Researcher: Which surface of the target, a WYL domain-containing protein from Clostridium sp. BL8, does this antibody Fv cover?

The target sequence is MYDNYLKTSLEAHKAINIMYMKNSEITQRKIKVLKIRDEDIEAFCYLRHGIRHFRKENILAVEYIQ

The starting antibody is VH: QVQLVQSGAEVKKPGSSVKVSCKASGGTIRTLDISWVRQAPGQGLEWMGWIDRKYDVENYAQKFQGRVIITADESSNTAYMELNSLKSEDTAVYYCAKELHLYYYGSGENENVALEIWGQGTMVTVSS VL: DIVLTQTPLSLPVSLGDQASISCRSSQSLLDSEGNNYLHWYLQKPGQSPKLLIYKASNRFSGVPDRFSGSGSGTDFTLKISRVEAEDLGVYFCSQDATEAGLTFGAGTKLELK

This is the structural model for those sequences.
Amino acid sequence: MYDNYLKTSLEAHKAINIMYMKNSEITQRKIKVLKIRDEDIEAFCYLRHGIRHFRKENILAVEYIQ
Amino acid sequence: QVQLVQSGAEVKKPGSSVKVSCKASGGTIRTLDISWVRQAPGQGLEWMGWIDRKYDVENYAQKFQGRVIITADESSNTAYMELNSLKSEDTAVYYCAKELHLYYYGSGENENVALEIWGQGTMVTVSS
Amino acid sequence: DIVLTQTPLSLPVSLGDQASISCRSSQSLLDSEGNNYLHWYLQKPGQSPKLLIYKASNRFSGVPDRFSGSGSGTDFTLKISRVEAEDLGVYFCSQDATEAGLTFGAGTKLELK
Repeated sequence: MYDNYLKTSLEAHKAINIMYMKNSEITQRKIKVLKIRDEDIEAFCYLRHGIRHFRKENILAVEYIQ
Repeated sequence: QVQLVQSGAEVKKPGSSVKVSCKASGGTIRTLDISWVRQAPGQGLEWMGWIDRKYDVENYAQKFQGRVIITADESSNTAYMELNSLKSEDTAVYYCAKELHLYYYGSGENENVALEIWGQGTMVTVSS
Repeated sequence: DIVLTQTPLSLPVSLGDQASISCRSSQSLLDSEGNNYLHWYLQKPGQSPKLLIYKASNRFSGVPDRFSGSGSGTDFTLKISRVEAEDLGVYFCSQDATEAGLTFGAGTKLELK
């Protein structure tokens, strides 16, 4: 469960790193959470410079950026 | 149509700083992703960093981390690039450029790719 | 950093020739959704670069259809079916596939024989 990390990113406007599974590939993404829903999040993705949706079940790890 | 107009040429001494401006028209700086790229005389292109004021994000190429500061001022609709501790190898034409925005209606996702619109360039010469 | 290697570095042509420029990437630019984050620019003498092709094969608005891009992963090609005088200049490939930022090829100068 990463809900506290996601909430902190949203409320403090801070970037976080996630490890994300999509199409059998794992990537690290730097994101800033914009909205938290029941099953997914909407975030600004630093890789794509745009809005992406991430399913919570596919988030394998989260960390704050030091 | 968005246009980017940059400040004029500058001659600087080693160890000093330069601040290049990039004024947007036909769009607002808040909604534009602005990258900065330089080109030494007769050389290729080198990306320095980018800024997005809407989400309050900026990122710098590792080579320039600690020497470059990229900002934007919404009231003047202008982005800025400041390069500190200048060396002779910093002699180049400096460009600002707007990223191309792609919106995906099915998912509501979007991304920026490539550099769609470029300023005219600002020559910065660093010499003793 | 992802290195982009362009060949040739200089391409002499006659007007009306077909031209082909290669860009090879040190890492795959293909993402898990099938997107290739490789772009092409033309810089005419004394001008800023202009976008020609984005995401390997998409012509940017206003770019003539004699320009085409192809390739995937690490190997990409820009073709000009019939070179015109306005096509002369330096062509750059570029990538924005990673969070480390953009890199550019060294350029290919398209010039008259």

Modeller: It covers several strands and adjoining loops. Leu34, Phe44, Tyr46 and Ile51 offer hydrophobic surface, Lys22, Lys32, Arg48 and Arg52 bring positive charge, and the stretch from Arg48 to His53 exposes backbone for hydrogen bonding. Every structure and binding outcome here is computed, not measured. Numbering runs sequentially along each chain; antibody residues carry VH or VL, and all others are the target's.

Researcher: Each step mutates the parent, meaning the best design so far. What does VH p.Asn110His + VL p.Glu33Phe do?

Modeller: Predicted affinity falls sharply. VH His110 keeps the backbone pairing with Ile51 but loses the side-chain hydrogen bond to that residue's backbone. VL Phe33 still lies against Lys22 but cannot form the salt bridge. Either polar loss could be responsible.

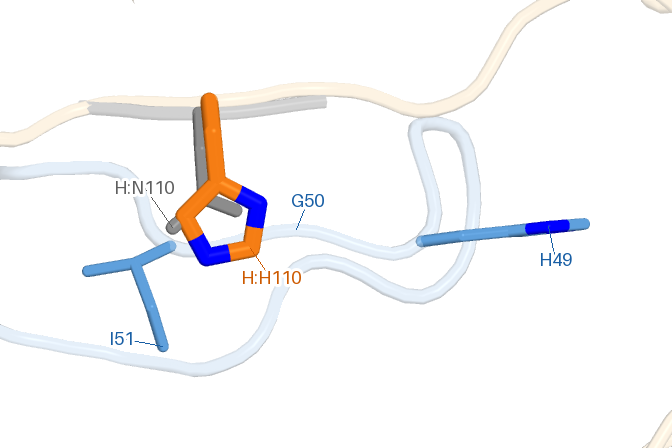
VH p.Asn110His is shown with His49, Gly50 and Ile51, the old side chain gray, the new one orange and target residues blue. Each close-up shows one of several predicted models, with close polar atoms joined by dashes; the text follows the consensus of the predictions, so the two can differ.

Researcher: What about VH p.Val57Leu + VH p.Glu109Tyr + VL p.Asp96Glu?

Modeller: It is far inferior by the score. VH Tyr109 touches Arg52 but gives up glutamate's salt bridge there, its hydrogen bond to the His53 backbone and its packing against Ile51 and His53. VH Leu57 loses contact with Lys32, while VL Glu96 retains its backbone bond to Arg48.

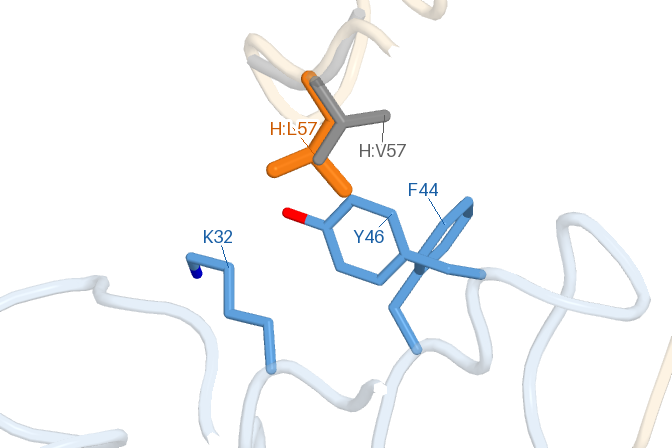
VH p.Val57Leu is shown with Lys32, Phe44 and Tyr46.

Researcher: And VH p.Glu109Met + VL p.Ser32Ala?

Modeller: Computed binding goes down steeply. VH Met109, like the tyrosine, keeps only packing against Arg52. VL Ala32 loses the backbone bond to Asn23 and hardly reaches Glu25. Nonpolar replacements seem poorly matched to these polar neighbours.

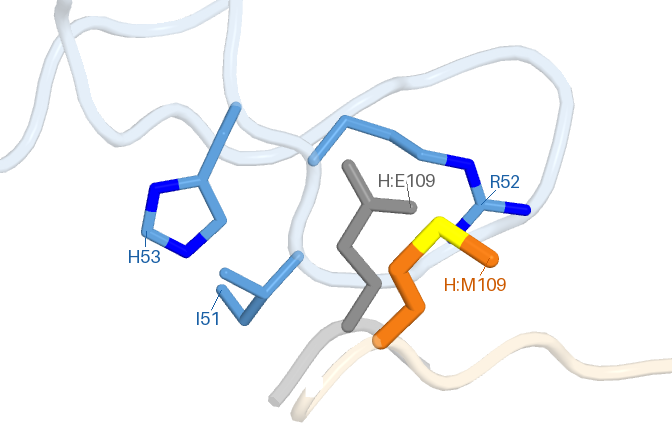
VH p.Glu109Met is shown with Ile51, Arg52 and His53.

Researcher: How does VH p.Asn110Ile + VL p.Ser32Arg fare?

Modeller: The predicted effect is strongly negative. The parent's residues bond to Ile51 and Asn23, but the mutant cannot be placed reliably on the target, so its contacts offer no explanation.

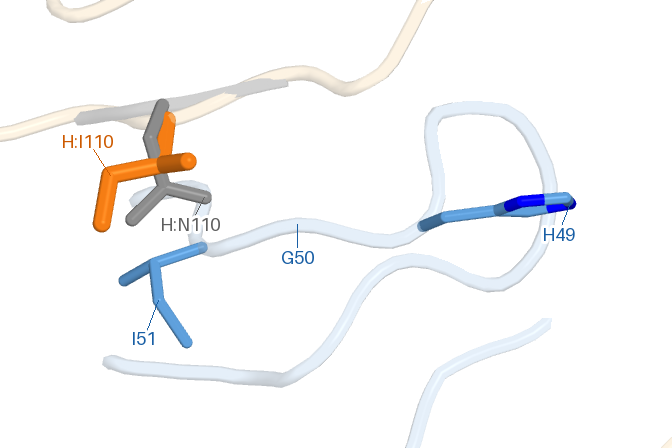
VH p.Asn110Ile is shown with His49, Gly50 and Ile51.

Researcher: What happens with VH p.Trp50Ser + VH p.Tyr55Met?

Modeller: Predicted affinity falls. In CDR-H2, VH Trp50 covers Phe44 and His49 and hydrogen-bonds to the latter, whereas serine only grazes His49. VH Met55 touches Lys32 and Phe44 but loses Leu34, Ile51 and the backbone bond to Lys32. Broad aromatic rings probably cover this patch better.

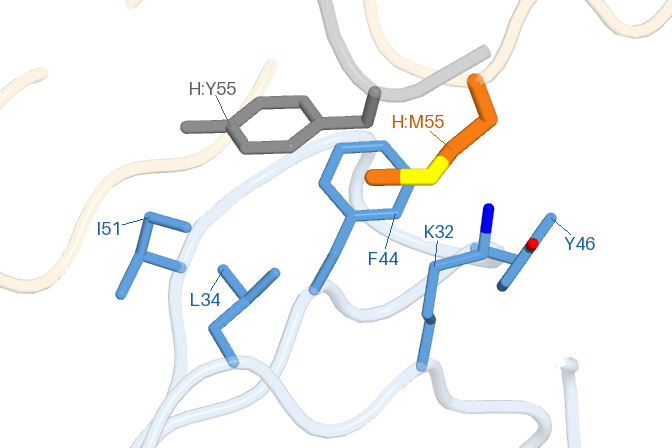
VH p.Tyr55Met is shown with Lys32, Leu34, Phe44, Tyr46 and Ile51.

Researcher: And with VH p.Asp56Trp + VL p.Glu99Met?

Modeller: This step is inferior by the score. VH Trp56 preserves the backbone bond to Lys32. VL Met99 adds packing against Tyr46 but loses glutamate's hydrogen bond to the Lys30 backbone, possibly a poor exchange.

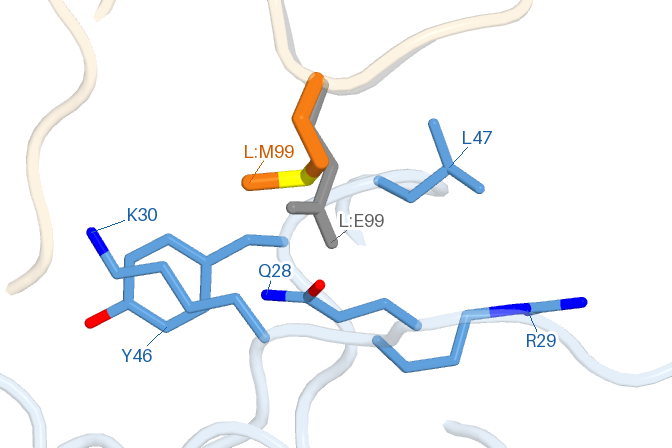
VL p.Glu99Met is shown with Lys30, Tyr46 and Leu47.

Researcher: What does VH p.Asp52Leu + VH p.Asn110Ser do?

Modeller: Computed binding goes up, and this becomes the parent. VH Leu52 rests against Phe44, which aspartate scarcely reaches, giving the ring a hydrophobic partner. VH Ser110 sheds some packing but keeps both hydrogen bonds to the Ile51 backbone. Nearby, VH Asp33 gains a bond to His49 and VH Trp50 meets Tyr46. Neither mutation can be credited alone.

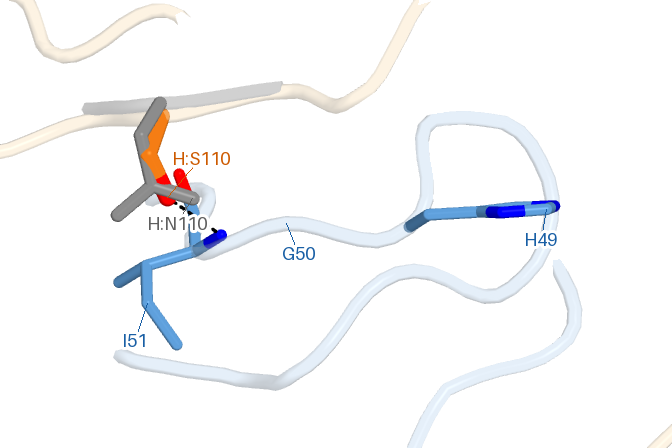
VH p.Asn110Ser is shown with His49, Gly50 and Ile51.

Researcher: How does VH p.Tyr55Phe + VH p.Glu109Thr compare with that parent?

Modeller: The predicted effect is negative. VH Phe55 reproduces the tyrosine's contacts, while VH Thr109 touches only Ile51, losing the Arg52 salt bridge and the His53 bond. That points toward the missing glutamate, without isolating it.

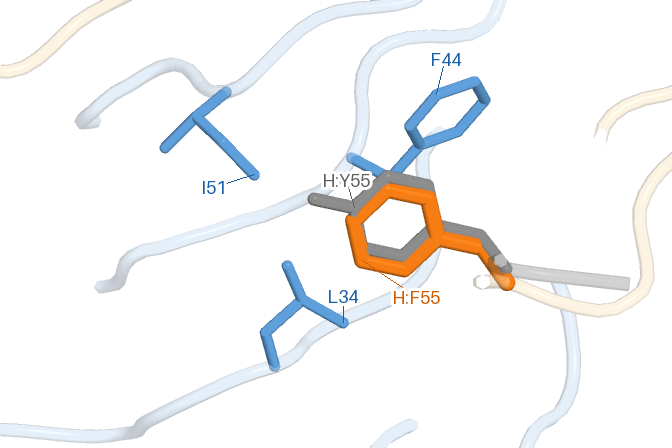
VH p.Tyr55Phe is shown with Leu34, Phe44 and Ile51.

Researcher: What about VH p.Glu111Arg + VL p.Ser32Trp?

Modeller: Predicted affinity falls a long way. VH Glu111 forms salt bridges with Arg48 and Arg52; arginine removes both and puts a positive charge beside Arg52, which likely repels it. VL Trp32 leaves Asn23 and Glu25 for Lys22, and the salt bridge from VL Glu33 to that lysine disappears.

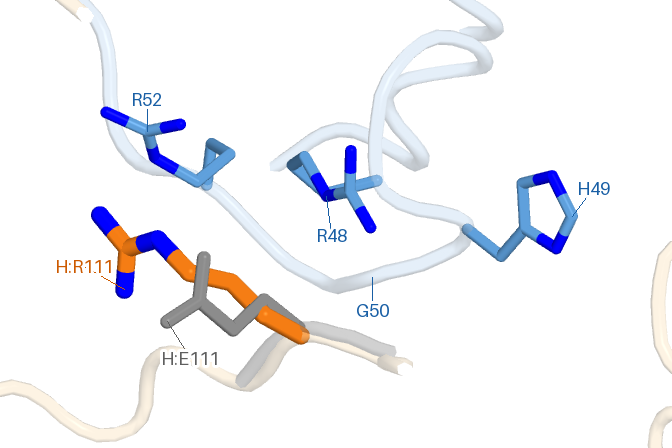
VH p.Glu111Arg is shown with Arg48, His49, Gly50 and Arg52.

Researcher: And VH p.Ser110Thr + VH p.Val113Ile?

Modeller: It is superior by the score, so both mutations carry forward. VH Thr110 also has a hydroxyl and keeps both Ile51 bonds. VH Val113 only brushes Arg48, and isoleucine makes no lasting target contact. VL Tyr37 gains a hydrogen bond to Arg48, so the benefit may be indirect; the mutated residues' own contacts do not explain it.

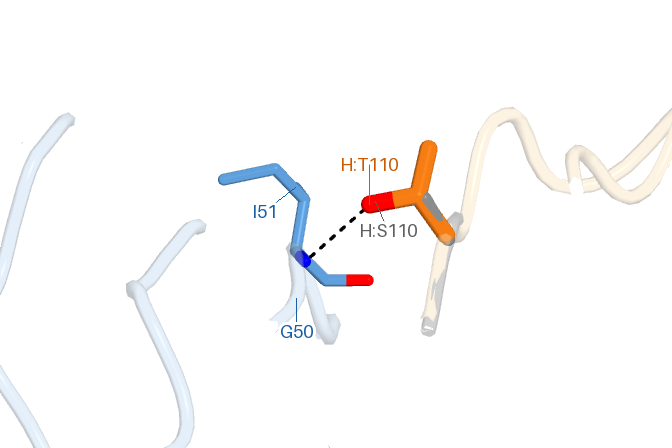
VH p.Ser110Thr is shown with Gly50 and Ile51.

Researcher: What comes of VH p.Glu99Trp + VH p.Asn112Lys?

Modeller: Computed binding goes down sharply. VH Trp99 replaces a hydrogen bond to His49 with packing. VH Lys112 keeps the bonds to the Arg48 and His49 backbones, but adds positive charge near a basic surface, which may be unfavorable. VL Tyr37 also loses its Arg48 bond, although VL Asp96 gains a salt bridge there.

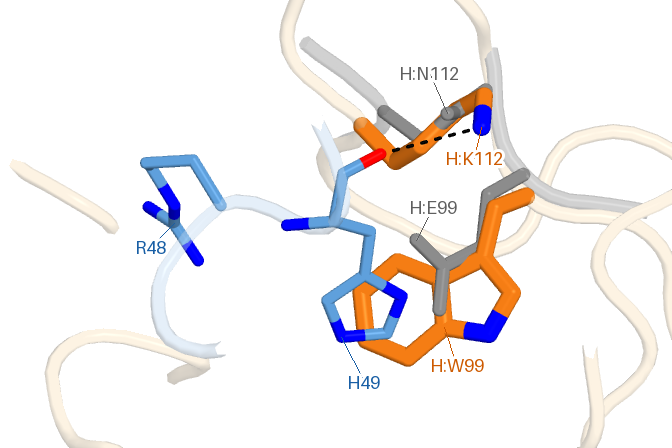
VH p.Glu99Trp + VH p.Asn112Lys is shown with Arg48 and His49.

Researcher: How does VH p.Asp33Val + VH p.Thr110Ser + VL p.Asp96Gln fare?

Modeller: Predicted affinity rises, making this the parent. VH Val33 gives up the hydrogen bond to His49, and VH Ser110 holds both Ile51 bonds. VL Gln96 bonds through its backbone to Arg48, where the parent's aspartate makes only glancing contact. VH Asn112 also gains backbone pairing and packing with His49. A closer backbone fit may explain the gain, but the three mutations cannot be separated.

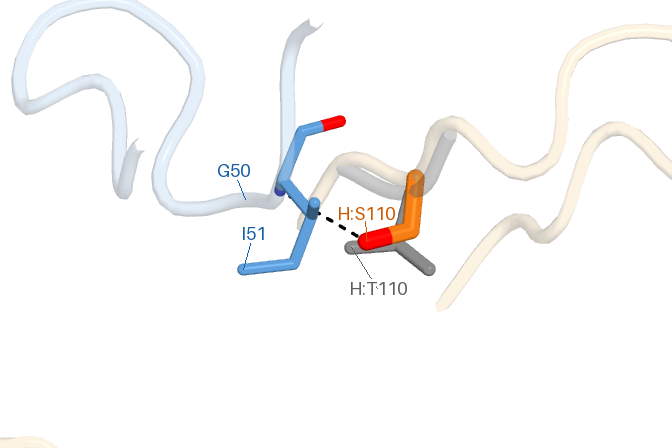
VH p.Thr110Ser is shown with Gly50 and Ile51.

Researcher: What does VH p.Val57Asp + VH p.Ser110Glu do?

Modeller: Its predicted effect is negative. VH Asp57 gains a salt bridge with Lys32 and a hydrogen bond to Tyr46. However, VH Glu110 loses the side-chain bond to the Ile51 backbone, and VH Asn112 loses backbone pairing with His49. Those losses, or the cost of placing a charge against aromatic rings, may outweigh the new bonds.

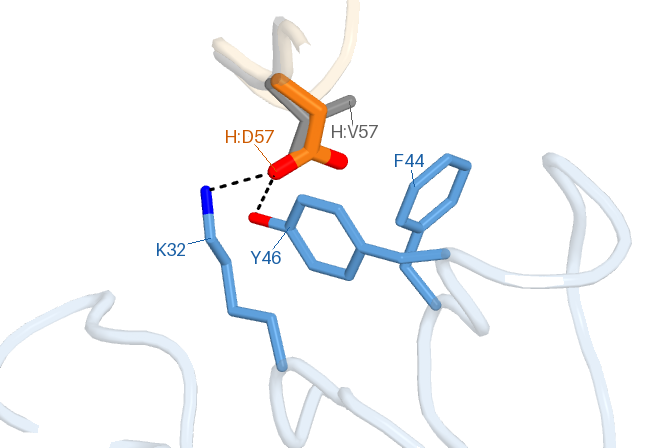
VH p.Val57Asp is shown with Lys32, Phe44 and Tyr46.

Researcher: And VH p.Asp56Gln + VH p.Asn112Trp + VL p.Glu99Trp?

Modeller: By the score, this is much inferior. VH Gln56 keeps the backbone bond to Lys32. VH Trp112 spreads over Phe44 and His49 through Ile51 but loses backbone pairing with Arg48, while VH Ser110 loses its side-chain bond to Ile51. VL Trp99 drops the Lys30 bond. Extra bulk apparently cannot replace these hydrogen bonds.

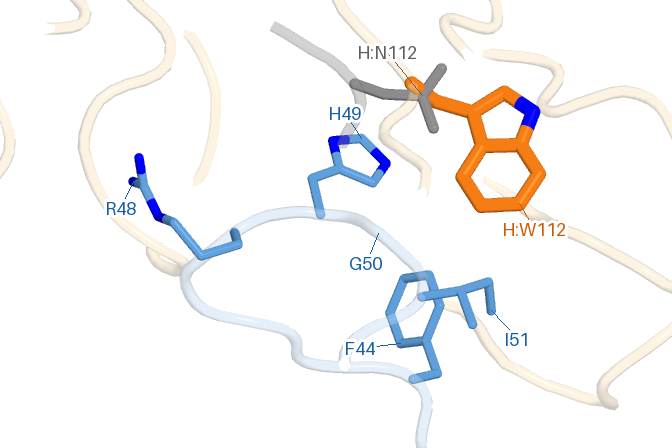
VH p.Asn112Trp is shown with Phe44, Arg48, His49, Gly50 and Ile51.

Researcher: What about VH p.Leu52Gly + VH p.Glu109Tyr + VL p.Ser32Asp?

Modeller: Computed binding goes down. VH Gly52 has no side chain to meet Phe44, and VH Tyr109 keeps the packing against Arg52 and His53 but loses the bond to the His53 backbone. VL Asp32 gains a salt bridge with Arg29, yet loses the Asn23 bond and sits near the like-charged Glu25. Any of these could contribute.

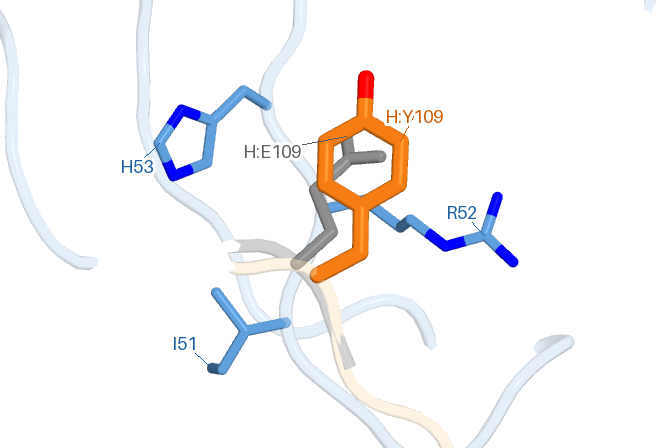
VH p.Glu109Tyr is shown with Ile51, Arg52 and His53.

Researcher: Which design is best overall?

Modeller: The parent from the twelfth step, far superior to the start by the score and with a confidently predicted interface. It carries VH p.Asp33Val + VH p.Asp52Leu + VH p.Asn110Ser + VH p.Val113Ile + VL p.Asp96Gln.

Its sequence is VH: QVQLVQSGAEVKKPGSSVKVSCKASGGTIRTLVISWVRQAPGQGLEWMGWILRKYDVENYAQKFQGRVIITADESSNTAYMELNSLKSEDTAVYYCAKELHLYYYGSGESENIALEIWGQGTMVTVSS VL: DIVLTQTPLSLPVSLGDQASISCRSSQSLLDSEGNNYLHWYLQKPGQSPKLLIYKASNRFSGVPDRFSGSGSGTDFTLKISRVEAEDLGVYFCSQQATEAGLTFGAGTKLELK

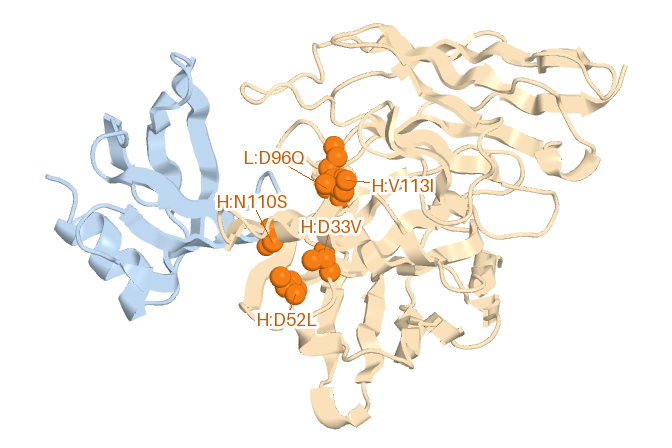
The whole final complex is shown with the target pale blue, the antibody pale orange and side chains that differ from the start as orange spheres.

Researcher: So what does this target want from a binder?

Modeller: Every step combines mutations, so preferences at single positions are inferences. The predictions favor a CDR-H3 that hydrogen-bonds along the target backbone from Arg48 to His53. That means serine or threonine at VH 110, bonding twice to Ile51, VH Asn112 pairing with Arg48 and His49, and VH Glu109 reaching His53. Every step replacing that glutamate lowers predicted affinity.

They also favor hydrophobic cover around Phe44, from aromatic VH Trp50 and VH Tyr55 and aliphatic VH Leu52 and VH Val57. Polar partners complete the interface: VH Glu99 at His49, VH Glu111 and VL Tyr37 at Arg48, VL Ser32 at Asn23, VL Glu33 at Lys22 and Arg52, and VL Glu99 at the Lys30 backbone.

The predictions disfavor positive charge near Arg48 and Arg52, stripping side chains from the Phe44 patch, and trading hydrogen bonds to the target backbone for bulk. Even on this basic surface, a new salt bridge does not ensure higher predicted affinity when existing bonds are lost along the way.